# Designing a nanobody against a DUF4440 domain-containing protein

Target, a DUF4440 domain-containing protein from Hyphomicrobiales (possibly one domain of it): MKGRALATLLMGSWALTGSPAIADTTAEKAIRDALTRWTADFNARDASRICDLFAPDLRYDFRGQPERDFNAMCSGLKQALADRSKTLSYAFDIKEIIVSGDMAIVRLVWTSKLSRSDSGQVIETKEPGLDVFRRQPDGMWRISRYMAYEAP

Starting nanobody (VHH): DVQLVESGGGLVQPGGSLRLSCAASGRSLSRLINGWFRQAPGKEREFVVAIFPSGDTWDAVSLEGRFTISRDNAKNTVYLQINSLRPEDTAVYYCASRYFNIFILSFDADDFAYWGQGTLVTVSS

A model of the two together, with the target as the first chain:
């Protein structure tokens, strides 16, 4: 349809705040695309770009363990994909994306499925969390910080 | 903030069975991944079995299903049932617990935050 509905949205919803709505929409799409592509690559066992979701300055924590970094993440992902004794797959559900310049806050829930083909056993776990994305010099959005906890 | 105390180790004969207990204090085990590791003389500590908050269990394939974990939430206690004991099962058995993280993708000992002191199981040869 024509741009009349868009002009109404801008007048009724956005016009008085000076919001950078177009830049936010482009960043949101890039972030959704990055998460979607990474998840598809992991679930297809394609290791060629598996570390590319994460920034070189990545730092992340979880309870009871020391801080971890990009090398720990990248090594762990490659090892998980090389391990033939079990299968791990991922899905995600984005709750919100808040964009501010070259930084974005993503509130989401990750779901993992751990399976062993010989038993048919599947263990599903959900992890609510928060990712900080930063736009990189190459224009791509990557995760530079994250924290999460196990679902109730 | 979780303290774990194992018990039930001892001397057993080949083909026998043994039940180990791991009593927890400080925090409920119901929200943690709880597991058992063992360390035979001169060997690295190895993963045996874990139980998830859901009640699902995951065991090391090499142990052929002889090791069964269970949890009693009312007693805040985890159990390891060891059946068909063999001399190579001689080891110190450790109870351990961790929080889940979606990107911590293994059951390495380094991924577990809380540990008991261990209990010795000796299978006579």
């Amino acid at each position: 349809m024509k741009g009349r509905a868009l002009a109404t949205l801008l007048m009724g919803s956005w016009a008085l705040t000076g919001s950078p709505a177009i830049a936010d929409t482009t960043a949101e799409k890039a972030i959704r695309d990055a998460l979607t592509r990474w998840t598809a690559d992991f679930n297809a066992r394609d290791a060629s770009r598996i570390c590319d979701l994460f920034a070189p300055d990545l730092r992340y924590d979880f309870r009871g363990q020391p801080e971890r970094d990009f090398n720990a993440m990248c090594s762990g992902l490659k090892q998980a994909l090389a391990d033939r004794s079990k299968t791990l797959s991922y899905a995600f559900d984005i709750k919100e994306i808040i964009v501010s310049g070259d930084m974005a806050i993503v509130r989401l829930v990750w779901t993992s499925k751990l399976s062993r083909s010989d038993s048919g056993q599947v263990i599903e776990t959900k992890e609510p969390g928060l990712d900080v994305f930063r736009r990189q010099p190459d224009g791509m959005w990557r995760i530079s910080r994250y924290m999460a906890y196990e679902a109730p | 903030d979780v303290q774990l105390v194992e018990s039930g180790g001892g001397l057993v004969q080949p083909g026998g069975s043994l039940r180990l207990s791991c009593a927890a204090s400080g925090r409920s085990l119901s929200r943690l991944i709880n597991g058992w590791f063992r360390q035979a003389p001169g060997k690295e500590r190895e993963f045996v079995v874990a139980i998830f908050p859901s009640g699902d269990t995951w065991d090391a394939v090499s142990l052929e299903g002889r090791f069964t974990i269970s949890r009693d939430n009312a007693k805040n206690t985890v159990y390891l049932q060891i059946n068909s004991l063999r001399p190579e099962d001689t080891a110190v058995y450790y109870c351990a617990s961790r929080y889940f993280n979606i990107f911590i993708l293994s059951f390495d000992a380094d991924d577990f935050a809380y540990w008991g002191q261990g209990t010795l199981v000796t299978v006579s040869s």

The target site combines hydrophobic residues, including W38, F62, M73, Y90 and W110, with a strand surface carrying K86, L114, R116 and I123. Target loops add R63, Q65, R68 and the tail from E150 to P152. The binder's CDR3 meets the hydrophobic group, and its CDR2 lies against the strand surface.

All structures and effects here are computed, with each outcome judged from a predicted interface rather than an experiment. Numbering is sequential along each chain, not by an antibody scheme. Every replacement is in the binder, and each trial is compared with the baseline, the best design so far.

## Trial 1

Q: What do P53→R in CDR2 and N101→A and I102→A in CDR3 do to the starting design?

A: Predicted affinity rises, and all three replacements enter the baseline. P53 has no steady contact, whereas R53 reaches the target's tail, forming a salt bridge with E150, hydrogen bonding to the A151 backbone and resting against P152. A101 gives up hydrogen bonds to target E127 and Y146. A102 loses packing against target Y90, W110, T111 and S112 but keeps its backbone hydrogen bonds to Y90 and E127. The new tail contacts may outweigh these losses, though no replacement is tested alone.

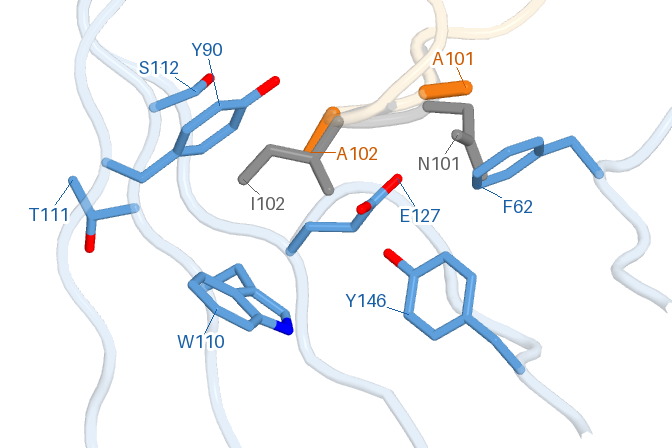
I102→A and N101→A near target F62, Y90, E127 and Y146, with old side chains gray, new ones orange and target residues blue. Here and below, any dashes link polar atoms that lie close in one sampled model; only those that persist from model to model count as bonds in the text.

## Trial 2

Q: How do F52→Y and T57→V, both in CDR2, fare?

A: Predicted affinity falls, so the baseline stands. Y52 lies against target I123 as phenylalanine does, and V57 keeps the backbone hydrogen bond to target Q121. Binder I104 loses touch with target Y60, but the contacts offer no clear explanation.

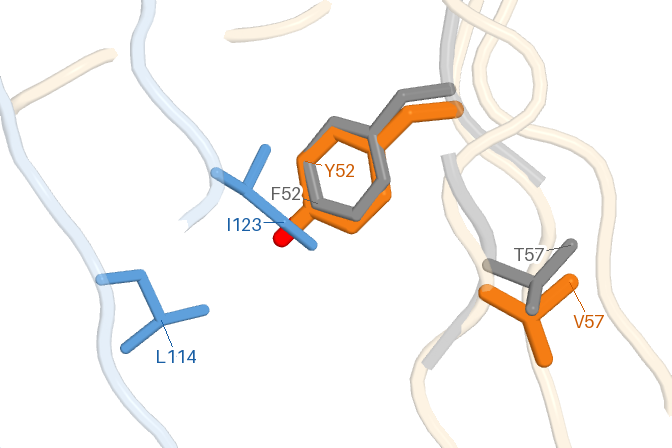
F52→Y and T57→V beside target L114 and I123.

## Trial 3

Q: What follows from W58→D in CDR2?

A: Predicted affinity falls sharply, and W58 stays. Tryptophan spreads across target K86, L114, S115, R116 and I123. Aspartate forms salt bridges with K86 and R116 but keeps only the K86 packing. Pairing charges seems a poor substitute for covering this surface with a broad ring.

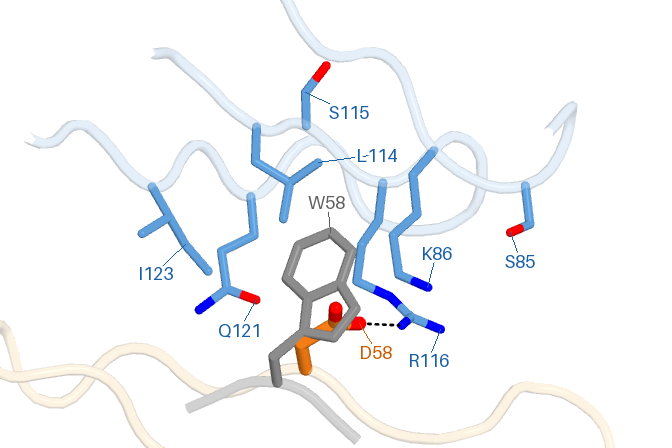
W58→D among target K86, L114, R116 and I123.

## Trial 4

Q: What happens when CDR3 takes Y99→V, F103→Y and Y114→T?

A: There is a large fall in predicted affinity, and none is kept. V99 still touches target R63 but loses the hydrogen bond to it. Y103 stays among target W38, M73, W110 and Y146, adding hydrogen bonds to W110 and D131. Binder T114 loses a marginal contact with target G64. Burying a hydroxyl or losing the R63 bond could be costly, but the causes cannot be separated.

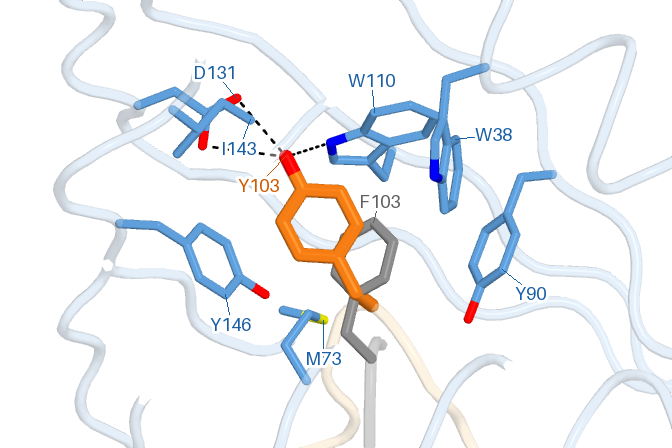
F103→Y with target W38, M73, W110, D131 and Y146.

## Trial 5

Q: How does the design respond to I104→F in CDR3?

A: Its predicted affinity falls, and I104 remains. Isoleucine contacts target Y60, F62 and R68, while phenylalanine trades R68 for M73 and G76. Binder D111 also loses its salt bridge to target R68, and binder R53 its hydrogen bond to target A151. The larger ring may disturb the fit elsewhere.

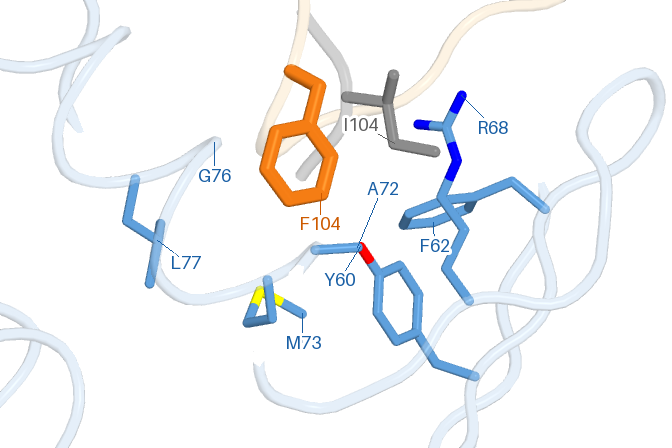
I104→F near target Y60, F62, R68, M73 and G76.

## Trial 6

Q: What is the effect of R27→Q in CDR1?

A: Predicted affinity holds about level, and the baseline keeps R27. That arginine lies near target R63, another positive charge, whereas neutral glutamine only grazes it. Any repulsion between the arginines appears to cost little.

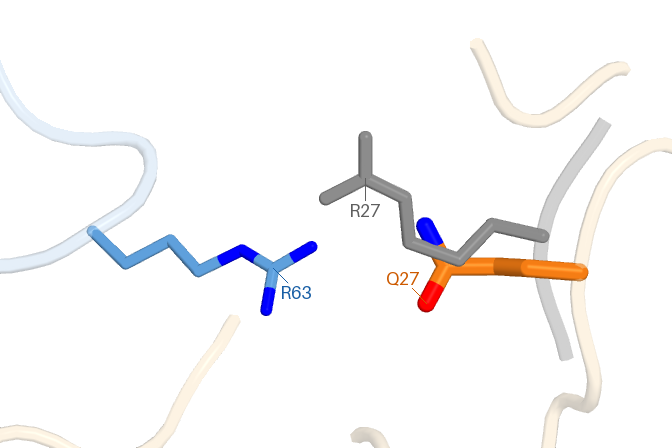
R27→Q beside target R63.

## Trial 7

Q: What comes of R53→E in CDR2 with R98→K in CDR3?

A: Predicted affinity falls steeply, and both are discarded. E53 loses the salt bridge to target E150 and the hydrogen bond to A151, leaving two acidic groups near each other. K98 loses only a faint contact with target Q65. The charge reversal is the likelier cause, though it is not isolated.

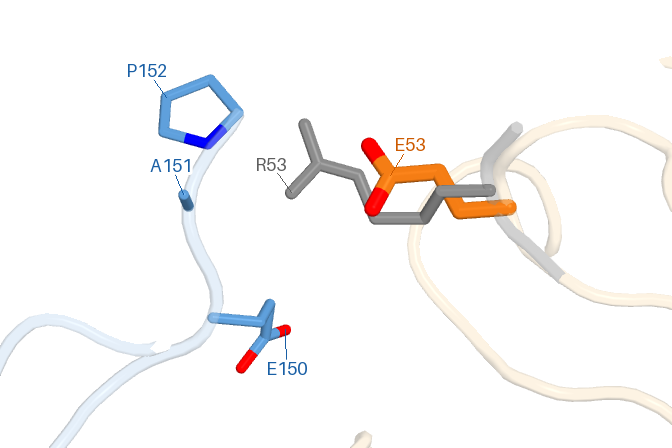
R53→E near target E150, A151 and P152.

## Trial 8

Q: How does W58→H in CDR2 compare with the baseline?

A: Predicted affinity falls far below it, so tryptophan is retained. Histidine keeps contact with target K86 and L114 but not S115, R116 or I123. Although aromatic, it is probably too small or too polar for this surface.

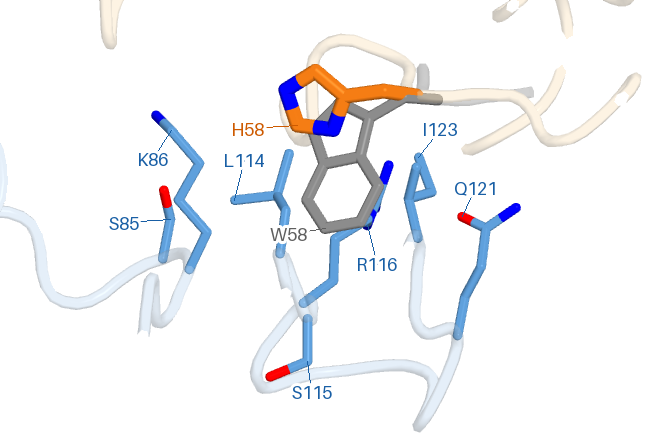
W58→H among target K86, L114, R116 and I123.

## Trial 9

Q: What do Y99→T, F103→A and A113→D, all in CDR3, do together?

A: They bring a steep fall in predicted affinity and are dropped. No reliable binding pose emerges, so the new contacts are unknown. In the baseline, Y99 bonds to target R63, F103 sits in the hydrophobic group, and A113 touches target G64. Removing both rings plausibly takes away much of the loop's support.

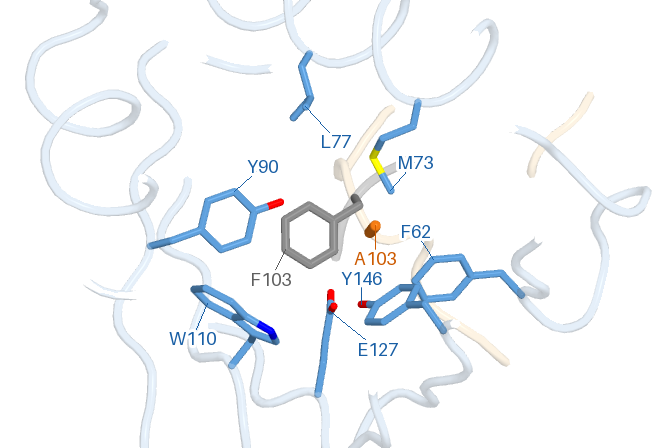
F103→A with target F62, M73, Y90, W110 and Y146.

## Trial 10

Q: What results from W58→Y in CDR2 with D111→N in CDR3?

A: Predicted affinity rises, and the pair joins the baseline. Tyrosine preserves tryptophan's packing against target K86, L114, R116 and I123, losing only S115. N111 keeps the backbone hydrogen bond to target Q65 and exchanges the salt bridge with R68 for a hydrogen bond. Tyrosine seems broad enough for the strand surface, but either replacement could supply the gain.

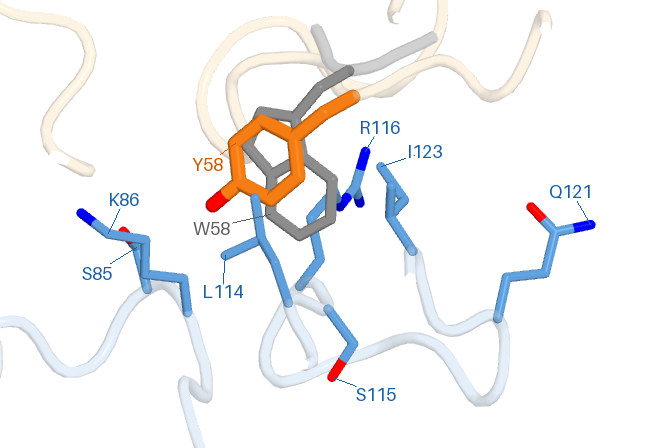
W58→Y among target K86, L114, R116 and I123.

## Trial 11

Q: How does F100→E in CDR3 fare?

A: A rise in predicted affinity carries E100 into the baseline. Phenylalanine lies against target T125, E127 and E150, while glutamate only brushes T125 and E150. Binder R53 loses its salt bridge to target E150 and gains a hydrogen bond to the P152 backbone. Binder Y99 now contacts target E150, and binder D56 bonds to target Q121. The glutamate's own contacts do not explain the gain, which may come from these adjustments.

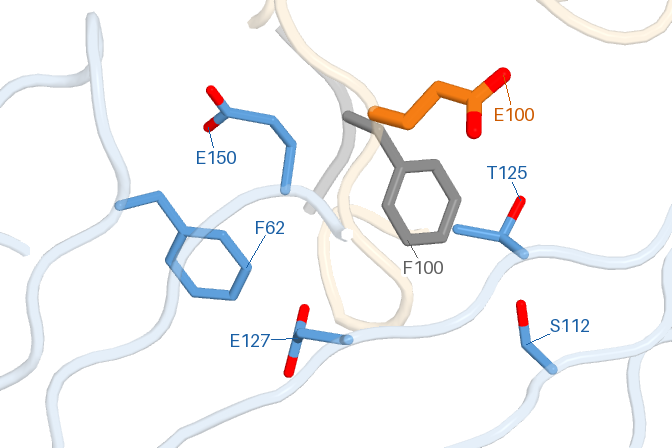
F100→E near target T125, E127 and E150.

## Trial 12

Q: What does F103→Y in CDR3 do on its own?

A: Predicted affinity falls, and F103 stays. Phenylalanine nestles among target W38, F62, M73, Y90 and W110, while tyrosine leaves them for E127 and Y146. Tyrosine occupies this pocket in trial 4 and vacates it here, and both designs lose ground, suggesting that the hydroxyl is hard to accommodate.

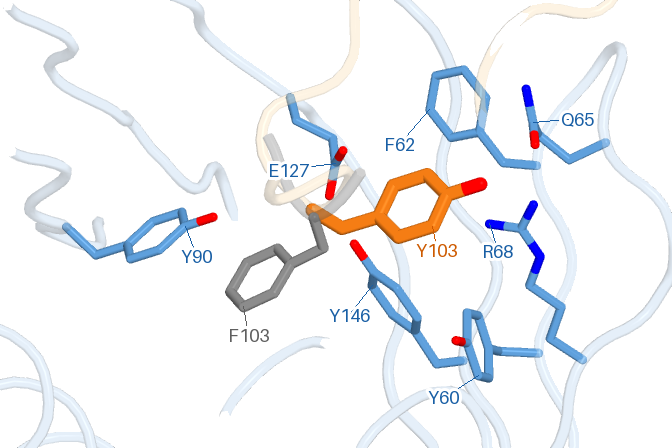
F103→Y with target F62, Y90, E127 and Y146.

## Trial 13

Q: What happens with F52→E and D56→N in CDR2 plus D110→E in CDR3?

A: Predicted affinity falls sharply, leaving the baseline unchanged. E52 still meets target I123, putting a charge against a hydrophobic side chain. N56 trades contacts with target Q121 and I123 for a hydrogen bond to the V122 backbone. Binder position 110 stays peripheral. A poorer match to I123 is a plausible cause, though the replacements are not separated.

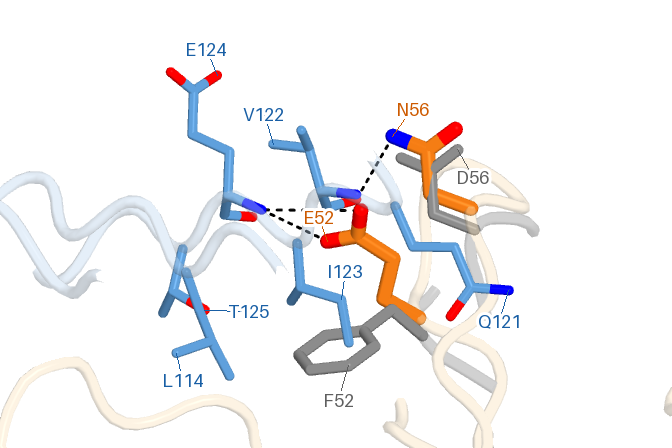
F52→E and D56→N beside target Q121, V122 and I123.

## Trial 14

Q: What is the effect of A102→Y in CDR3?

A: The result is a fall in predicted affinity, so alanine remains. Tyrosine gains a hydrogen bond to target T125 and keeps the backbone bond to E127, but loses the one to Y90. Binder I104 also parts from target F62 and Q65. The bulky ring may shift the loop.

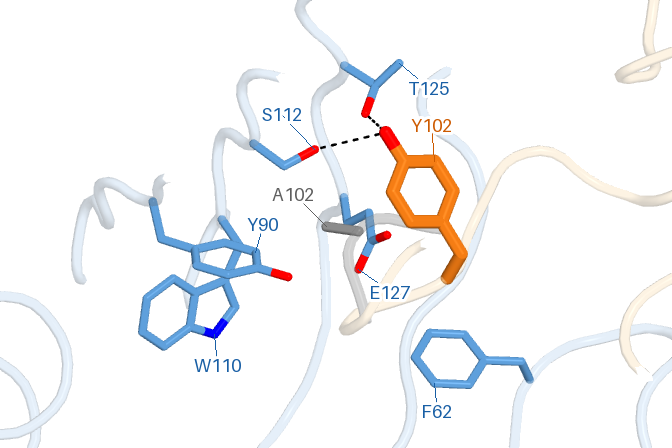
A102→Y near target Y90, T125 and E127.

## Trial 15

Q: What follows from D56→E in CDR2 with E100→P in CDR3?

A: Predicted affinity is essentially unchanged, and neither is adopted. E56 rests against target Q121 and I123 without aspartate's hydrogen bond, and P100 makes fuller contact with target E150. Unless the two effects cancel, binder position 100 does not seem to need a negative charge.

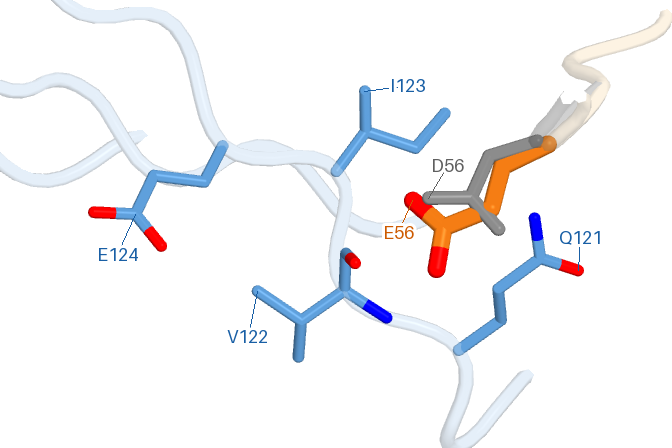
D56→E beside target Q121 and I123.

## Trial 16

Q: How does the design respond to Y58→K in CDR2?

A: Its predicted affinity falls a long way, and Y58 is retained. Lysine keeps none of tyrosine's steady contacts with target K86, L114, R116 and I123. It lacks a flat ring and may also be repelled by the two basic residues.

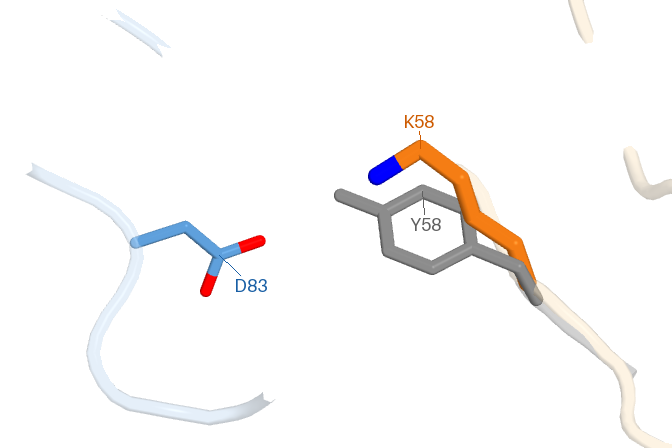
Y58→K with target D83, the old binder laid onto the new pose.

## What the predictions favor

The best design carries P53→R, W58→Y, F100→E, N101→A, I102→A and D111→N. Its predicted affinity is far above the starting design's, and its interface is modelled with confidence.

Final nanobody: DVQLVESGGGLVQPGGSLRLSCAASGRSLSRLINGWFRQAPGKEREFVVAIFRSGDTYDAVSLEGRFTISRDNAKNTVYLQINSLRPEDTAVYYCASRYEAAFILSFDADNFAYWGQGTLVTVSS

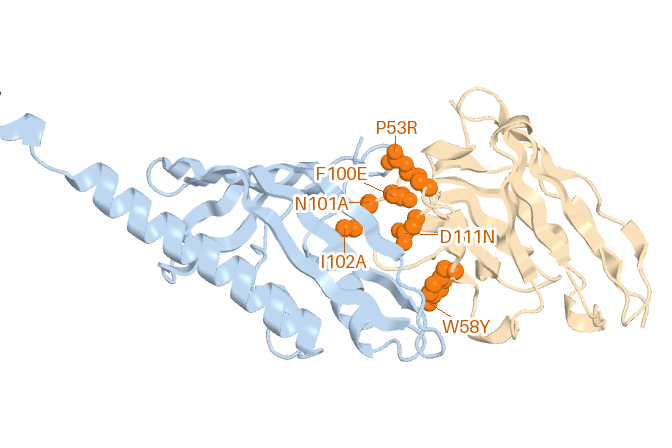
The final complex, with the target pale blue, the binder pale orange and side chains that differ from the start as orange spheres.

The predictions favor two aromatic anchors on the binder. One is phenylalanine at 103, in the pocket of target W38, F62, M73, Y90 and W110. The other is tyrosine or tryptophan at 58, across target K86, L114, R116 and I123.

In CDR2, the favored design also sets F52 against target I123, R53 against the target's tail and D59 in a salt bridge with target R116. In CDR3, it has small residues at 101 and 102, aliphatic ones at 104 and 105, and hydrogen bonds from Y99 and N111 to target R63 and R68, respectively. Glutamate is preferred to phenylalanine at 100, and position 27 accepts arginine or glutamine. Many of these preferences rest on combined replacements, and those for D59 and L105 on contacts alone.

The predictions disfavor aspartate, histidine or lysine at 58, tyrosine at 102 or 103, and phenylalanine at 104. Less certainly, they argue against glutamate at 52 or 53 and against removing the ring at 99. On this target, a new salt bridge or hydrogen bond is not expected to make up for an anchor's lost packing.